Biochemist: The target is an SH3-like domain-containing protein from Pseudomonadota, and the binder is a 93-residue minibinder.

Target sequence: MRNNITLWLFSSLLFLPVAAEAEMAFFSISDKSVVMYDAPSLKADKLYVADRYLPVEVIVDVEGWVKVRDSSGSLAWIEKKFLNEQRYVIVTVPLADVHRSADANSELLFQAEENIVMEWLESDVPGWVKVRHKDGQVGYVKVTQVWGS

Starting binder: SPLTLTFPVEFEILGETVTVTATYRRDANGNEEVEVEPSVVLASGKEVKVEIKPLPAKGDDKDNLVFFAVRGRTEDGDEVSFLVAVDADDANN

Predicted structure:
């Protein structure tokens, strides 16, 4: 019997070299909730449900499946079609400060609670990540307050 | 936070529809349990063992959904396995 369902999703551009580059290894979960498994099979045990845009790091790529790591260090398998190439970051502290520029003295625009995901825009300034909140606000967060960059 | 959800679970196995009612409880300490009839006898006489357990969710949980892994099995090896999502606001009604 088929479990679950969801549609298909994005073509994978996964390259899993032994010396994988960090930026190429980060993806996110598609715009739907996705079941994560303990083996690369729909018959395997279900471990977690990943919410949309959860940032993940791809560790292994086999036909149709990827093994991913999340911000907690947990490993699980998902169907490759549910990877989204748009990167996101997830807040890993109780409250993250998002500033107007990559400078802690710049204006604080808003704060994001733990587990909020934000679109990754760039990581050009050491120590900072430029992000977009789902409400459209754009700002800079310290790299130590998020995971996925 | 404490939560109690009561909801029906329905699936087909061996051409028959099985419906059971599950009660999920989470206490103030986050301990979880699911109460459900552990087996159902089909019209054919075959027994189906039913297992339901909550699955943790990862990421932004704004949807207020609780997820459950459901498995129905017979002694002969017939099996169904699927995910159920329950809206915490609706299932208590």
């Amino acid at each position: 019997m088929r479990n679950n369902i969801t549609l298909w999703l994005f073509s994978s551009l996964l390259f899993l070299p032994v010396a994988a580059e960090a930026e190429m290894a980060f993806f996110s979960i598609s715009d739907k909730s996705v079941v994560m498994y303990d083996a690369p099979s729909l018959k395997a045990d279900k471990l977690y449900v990943a919410d949309r845009y959860l940032p993940v790091e791809v560790i292994v790529d086999v036909e149709g499946w990827v093994k991913v790591r999340d911000s907690s260090g947990s490993l699980a398998w998902i169907e490759k079609k549910f990877l989204n190439e748009q990167r996101y970051v997830i807040v890993t502290v109780p409250l993250a400060d998002v500033h107007r520029s990559a400078d802690a003295n710049s204006e604080l625009l808003f704060q994001a609670e733990e587990n909020i995901v934000m679109e990754w825009l760039e990581s050009d300034v050491p120590g900072w990540v430029k992000v977009r909140h789902k409400d459209g606000q754009v700002g800079y967060v310290k790299v130590t307050q998020v995971w996925g960059s | 936070s404490p939560l109690t959800l009561t909801f029906p679970v329905e699936f087909e196995i061996l051409g028959e529809t099985v419906t059971v009612t599950a009660t999920y409880r989470r206490d103030a300490n986050g301990n979880e349990e699911v109460e459900v009839e552990p087996s159902v006898v089909l019209a054919s006489g075959k027994e189906v063992k039913v297992e339901i357990k909550p699955l943790p969710a990862k990421g932004d949980d704004k949807d207020n959904l609780v997820f459950f892994a459901v498995r129905g099995r017979t002694e002969d090896g017939d099996e169904v396995s699927f995910l159920v999502a329950v809206d915490a606001d609706d299932a208590n009604n």

What is the site like?

Structural biologist: It combines hydrophobic strand residues, including Val35, Tyr48, Val49 and Leu54, with charged ones such as Lys46, Asp51 and Asp70. A binder loop forms backbone hydrogen bonds with target Val49 and Asp51, and two binder strands add side-chain contacts. All the structures and outcomes here are computed predictions, not experimental measurements.

Biochemist: What do the binder mutations Leu55Gln and Asp60Asn do together?

Structural biologist: Computed binding goes down sharply. In the start, binder Leu55 rests against target Lys46 and Val49, and binder Asp60 against target Ile116. The variant has no reliable placement on the target. Losing hydrophobic packing may be why, but the pair doesn't separate the mutations. The start remains the parent sequence, which only a predicted gain replaces.

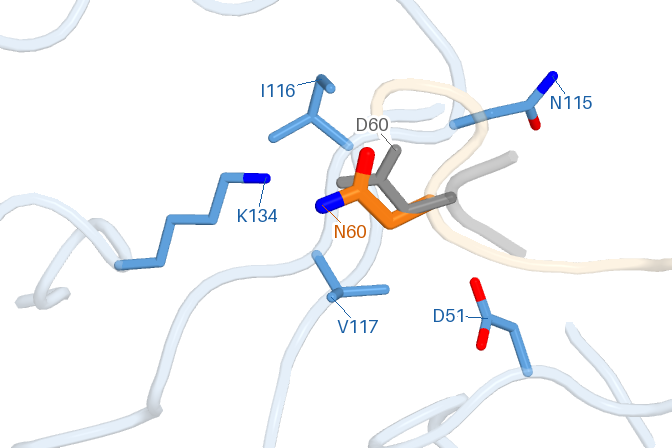
Binder Asp60Asn near target Asp51, Asn115 and Ile116, with the old side chain gray, the new one orange and target residues blue. Only one of the repeated predictions is pictured each time, with dashes for its possible hydrogen bonds; the text counts only contacts that most of the models share.

Biochemist: And Lys58Val with Ala69Glu?

Structural biologist: The prediction is about unchanged. In the binder loop, Val58 keeps the backbone bonds but loses lysine's salt bridge to target Asp70 and hydrogen bond to target Ser72. On a binder strand, Glu69 forms a salt bridge with target Lys46, which alanine only grazes. The two effects may cancel.

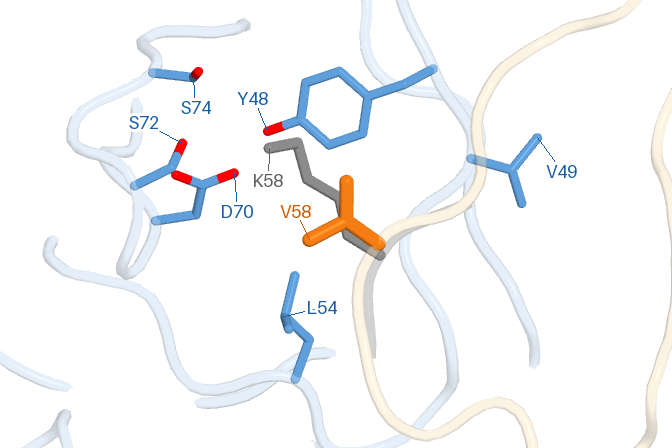
Binder Lys58Val with target Tyr48, Leu54, Asp70 and Ser72.

Biochemist: What about Leu83Val?

Structural biologist: That is a predicted gain, and it enters the parent sequence. At this strand position, leucine touches target Val35 and Val49, whereas valine touches Val35 and Lys46. The shorter hydrophobic side chain may let the binder's sheet settle more snugly.

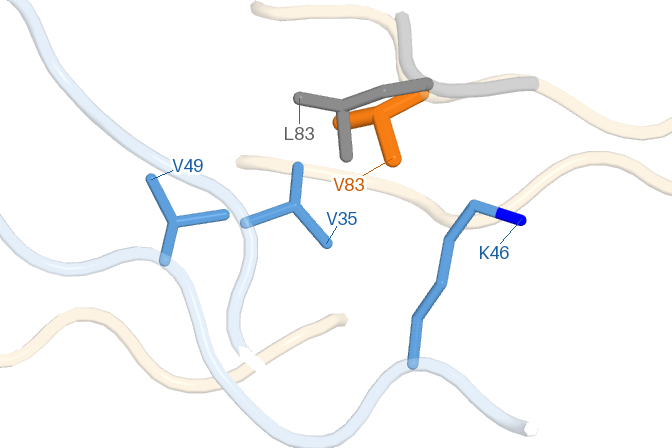
Binder Leu83Val with target Val35, Lys46 and Val49.

Biochemist: How does Lys58Tyr fare?

Structural biologist: It is inferior by the score. Tyrosine retains the backbone bonds and lies against target Tyr48 and Leu54, but gives up the salt bridge to Asp70 and hydrogen bonds to Ser72 and Ser74. This patch seems to suit lysine's combination of a greasy stem and a charged tip.

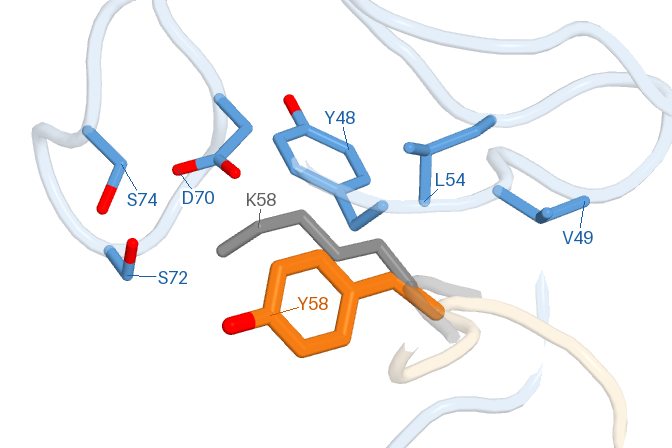
Binder Lys58Tyr with target Tyr48, Leu54, Asp70, Ser72 and Ser74.

Biochemist: And Val18Arg?

Structural biologist: Computed binding holds level. Neither side chain at this binder strand position makes a lasting contact with the target, which probably explains the indifference.

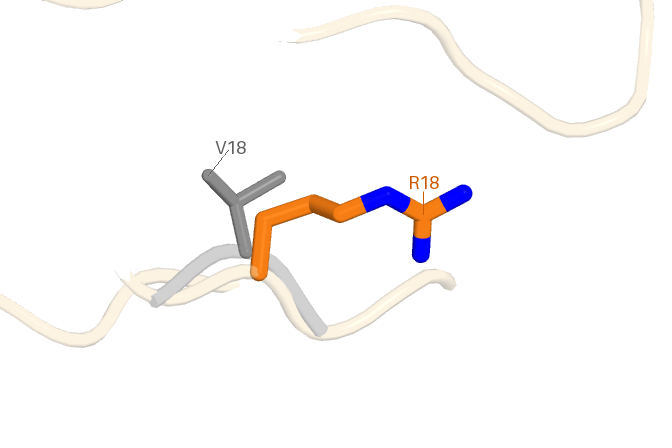
Binder Val18Arg, with no target residue near enough to draw.

Biochemist: What happens with Leu55Glu plus Lys58Asn?

Structural biologist: There is a large predicted loss, with no dependable bound arrangement. Glutamate puts a charge where leucine meets target Val49, and the short, neutral asparagine cannot replace the salt bridge to target Asp70. Either or both could be responsible.

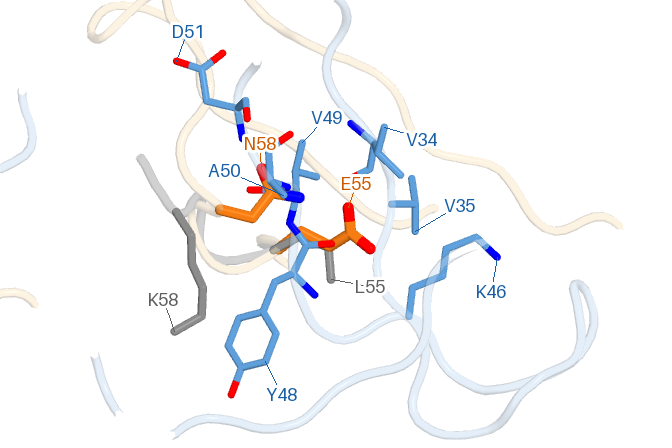
Binder Leu55Glu and Lys58Asn, laid onto the parent's pose, near target Lys46, Tyr48, Val49 and Asp51.

Biochemist: What does Asp60Asn do alone?

Structural biologist: The modelled interaction stays about as strong. Aspartate only brushes target Asp51, Asn115 and Ile116 in this parent. Asparagine sits against the last two and makes a backbone hydrogen bond with Asn115, to no evident benefit. That points to Leu55Gln as the likelier problem in the earlier pair, though the parent now differs at position 83.

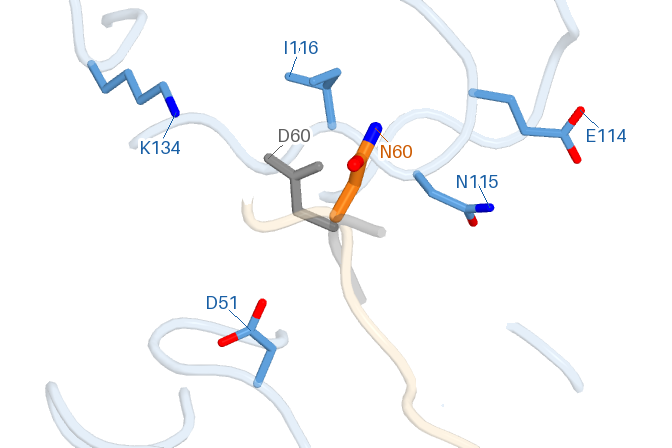
Binder Asp60Asn with target Asp51, Asn115, Ile116 and Lys134.

Biochemist: And Ala57Val with Asp63Tyr?

Structural biologist: Computed binding goes down. Binder residue 57 skims target Val49 either way. Binder Tyr63 removes a negative charge near target Asp51, which should ease repulsion, but finds no stable contact of its own. The contacts don't explain this loss.

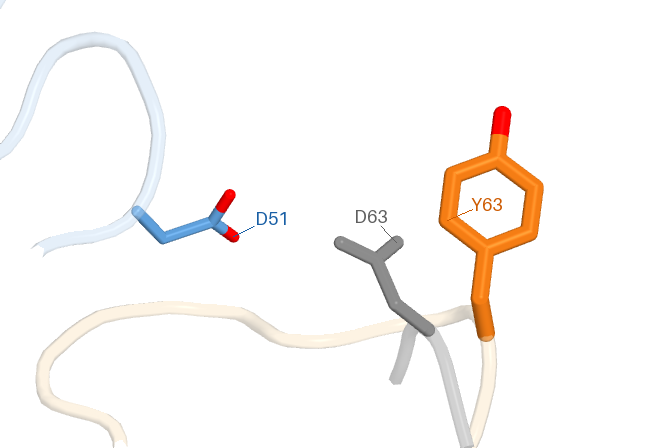
Binder Asp63Tyr with target Asp51.

Biochemist: What about Asp60Gly with Lys62Leu?

Structural biologist: This variant is superior by the score, and both loop mutations join the parent sequence. Binder Gly60 replaces glancing contacts with a backbone hydrogen bond to target Asn115. Binder Leu62 lies against target Asp51, giving up lysine's salt bridge to Glu113 and packing with Ile116.

The neighbours shift too. Binder Asp61 gains a salt bridge to target Arg52 and a backbone hydrogen bond to target Asp51, despite their like charges, while binder Asp63 no longer sits near that acid. The loop may be rearranging favorably, but neither mutation can take sole credit.

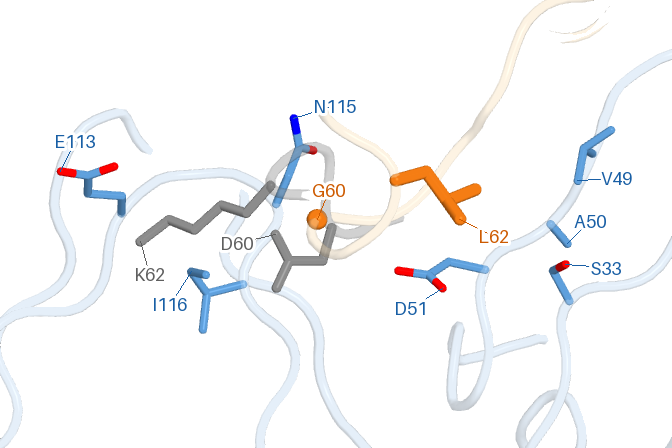
Binder Asp60Gly and Lys62Leu with target Asp51, Glu113, Asn115 and Ile116.

Biochemist: How do Thr19Val and Leu62Pro compare with that parent?

Structural biologist: The modelled interaction gets weaker. Binder strand position 19 has no persistent target contact either way. Proline loses leucine's contact with target Asp51 and only grazes Lys134. Its rigid backbone could distort the loop, although an effect of Thr19Val can't be excluded.

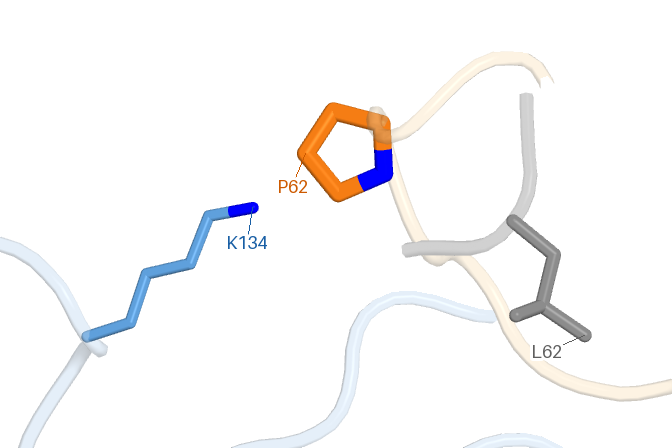
Binder Leu62Pro near target Lys134, with the old binder laid onto the new pose.

Biochemist: And Phe82Glu?

Structural biologist: It roughly ties with the parent sequence. This strand phenylalanine hardly reaches target Lys46, and glutamate forms no lasting contact, so an opposite charge nearby doesn't guarantee a salt bridge.

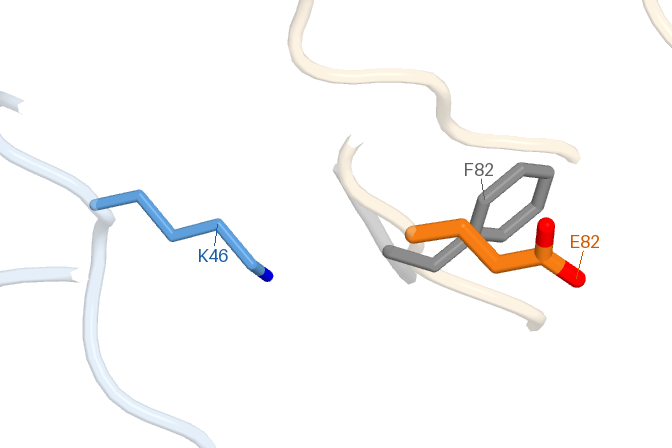
Binder Phe82Glu with target Lys46.

Biochemist: What about its neighbour, Val83Phe?

Structural biologist: That gives a predicted loss. Phenylalanine touches target Val35 and Val49, as leucine does, and lacks valine's contact with Lys46. Both larger residues trail valine, suggesting limited room.

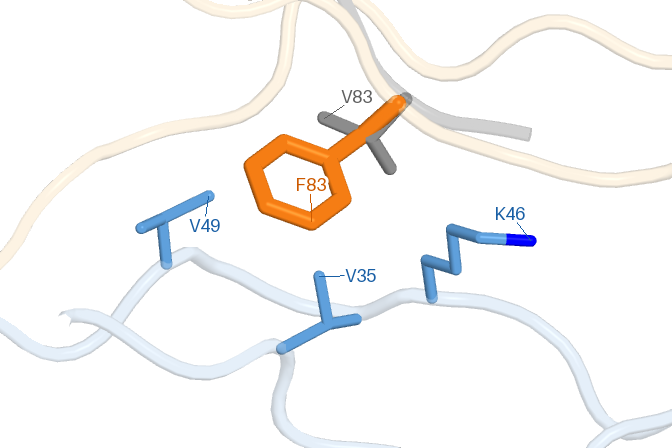
Binder Val83Phe with target Val35, Lys46 and Val49.

Biochemist: What comes of Leu55Tyr with Leu62Ala?

Structural biologist: It is far inferior by the score. In the parent, binder Leu55 nestles against target Lys46, Leu47 and Tyr48, and binder Leu62 against target Asp51. The variant can't be placed with confidence. Tyrosine may be too bulky, and alanine may surrender useful packing.

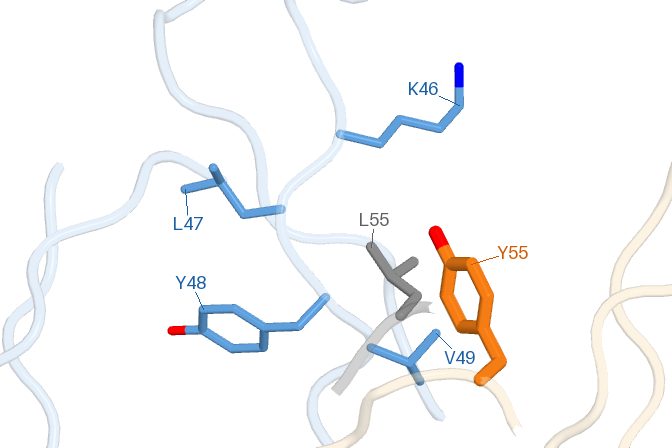
Binder Leu55Tyr with target Lys46, Leu47, Tyr48 and Val49.

Biochemist: And Ala57Arg with Gly60Asp?

Structural biologist: Computed binding goes up, making this the parent sequence. Where alanine only skims target Val49, binder Arg57 forms a salt bridge with target Asp51. The restored binder Asp60 pairs with target Lys134, rests against Ile116 and Val117, and hydrogen-bonds to Asp51 and the backbone of Val117.

Binder Gly59 now supplies a hydrogen bond to target Asn115, and binder Asp61 replaces Leu62 against target Asp51. Two other links go, from binder Lys58 to target Ser74 and from binder Asp61 to target Lys134. Better charge matching plausibly outweighs them, though the mutations aren't separated.

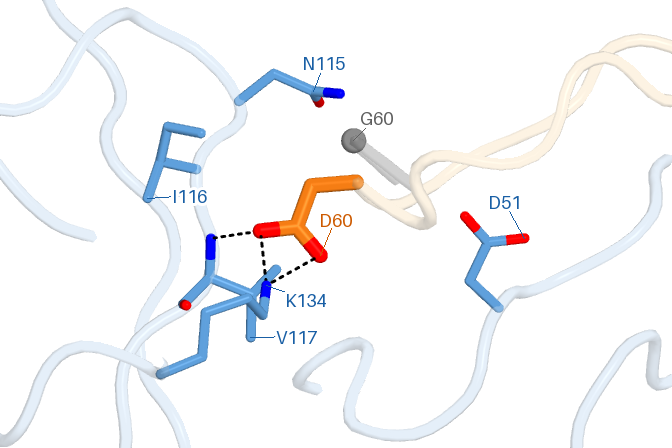
Binder Gly60Asp with target Asp51, Asn115, Ile116, Val117 and Lys134.

Biochemist: How about Pro56Leu with Lys58Met?

Structural biologist: The modelled interaction gets much weaker. Both positions keep their backbone bonds and packing, methionine also reaches target Met36, and binder Lys53 gains a hydrogen bond to the backbone of target Lys46. However, the salt bridge to target Asp70 disappears, as do the links from binder Gly59 and Asp60 to target Asn115 and Lys134. Losing lysine's charge and proline's rigidity may unsettle the whole loop.

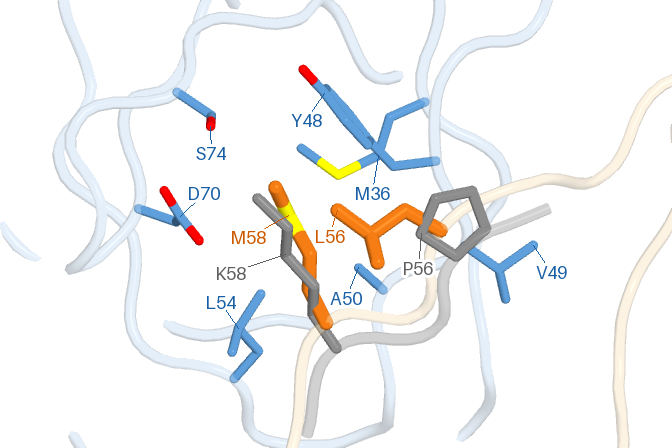
Binder Pro56Leu and Lys58Met with target Met36, Tyr48, Val49 and Asp70.

Biochemist: And Leu55Val with Ser81Thr?

Structural biologist: There is no clear predicted change. Binder Val55 stays against target Val49 and trades Lys46 for Tyr48. On the binder strand, Thr81 preserves serine's hydrogen bond to target Lys46 and touches target Lys43, which also gains a hydrogen bond from binder Glu79. Both mutations conserve the original chemistry, which may be why they are tolerated.

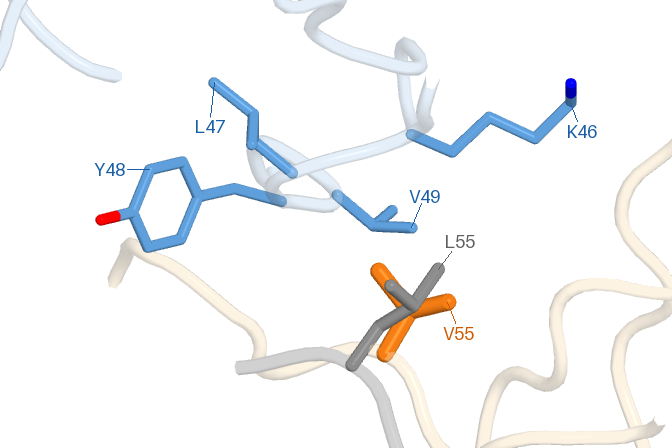
Binder Leu55Val with target Lys46, Tyr48 and Val49.

Biochemist: What does Asp61Trp do?

Structural biologist: Computed binding is much the same. Tryptophan still lies against target Asp51 and removes the like-charge pairing, but the backbone hydrogen bond there is lost, along with binder Gly59's bond to target Asn115. These changes may offset each other.

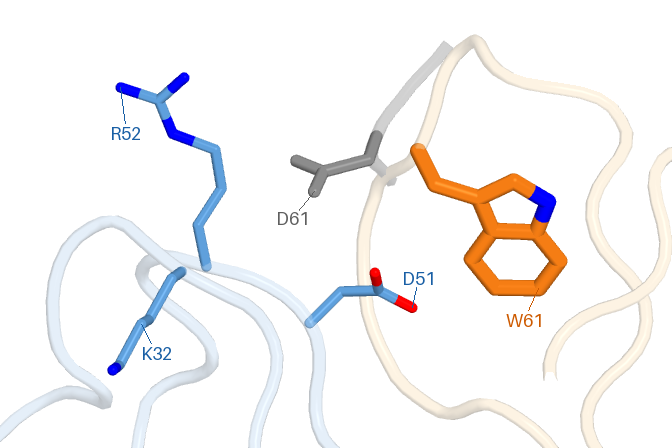
Binder Asp61Trp with target Lys32, Asp51 and Arg52.

Biochemist: Which design ranks highest overall?

Structural biologist: The one carrying Ala57Arg, Lys62Leu and Leu83Val, with position 60 back to aspartate. It is far superior to the start by the score, and its interface is confidently predicted.

Final binder: SPLTLTFPVEFEILGETVTVTATYRRDANGNEEVEVEPSVVLASGKEVKVEIKPLPRKGDDLDNLVFFAVRGRTEDGDEVSFVVAVDADDANN

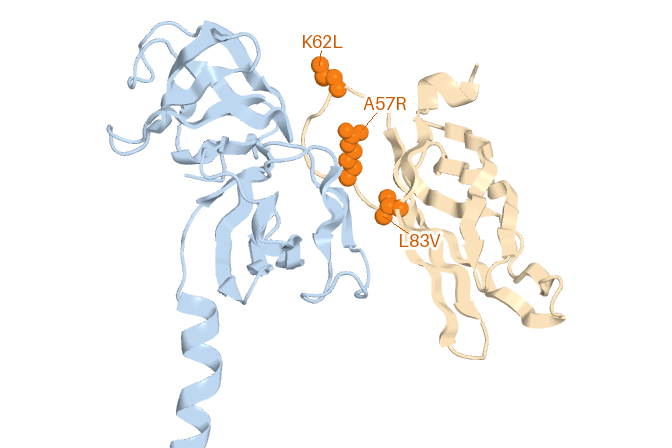
The final complex, with the target pale blue, the binder pale orange and side chains that differ from the start as orange spheres.

Biochemist: So what does this target want from a binder?

Structural biologist: The predictions favor a loop whose backbone pairs with target Val49 and Asp51, here through binder Pro56 and Lys58, and whose charges complement the site. Binder Lys58 facing target Asp70 has the most direct support. Binder Arg57 and Asp60, facing target Asp51 and Lys134, are favored as a pair, in a loop that also carries Leu62.

They also favor modest aliphatic side chains: leucine or valine at binder position 55 beside target Val49, and valine at 83 beside target Val35. Binder Phe67 and Arg71 meet target Val49 and Asp45 respectively, but are never varied, while a hydroxyl at binder position 81 maintains the bond to target Lys46.

The models argue against extra bulk at 83 and against removing the charge at 58 without compensation. From paired mutations only, they also caution against polar or aromatic residues at 55, replacing Pro56, and proline at 62.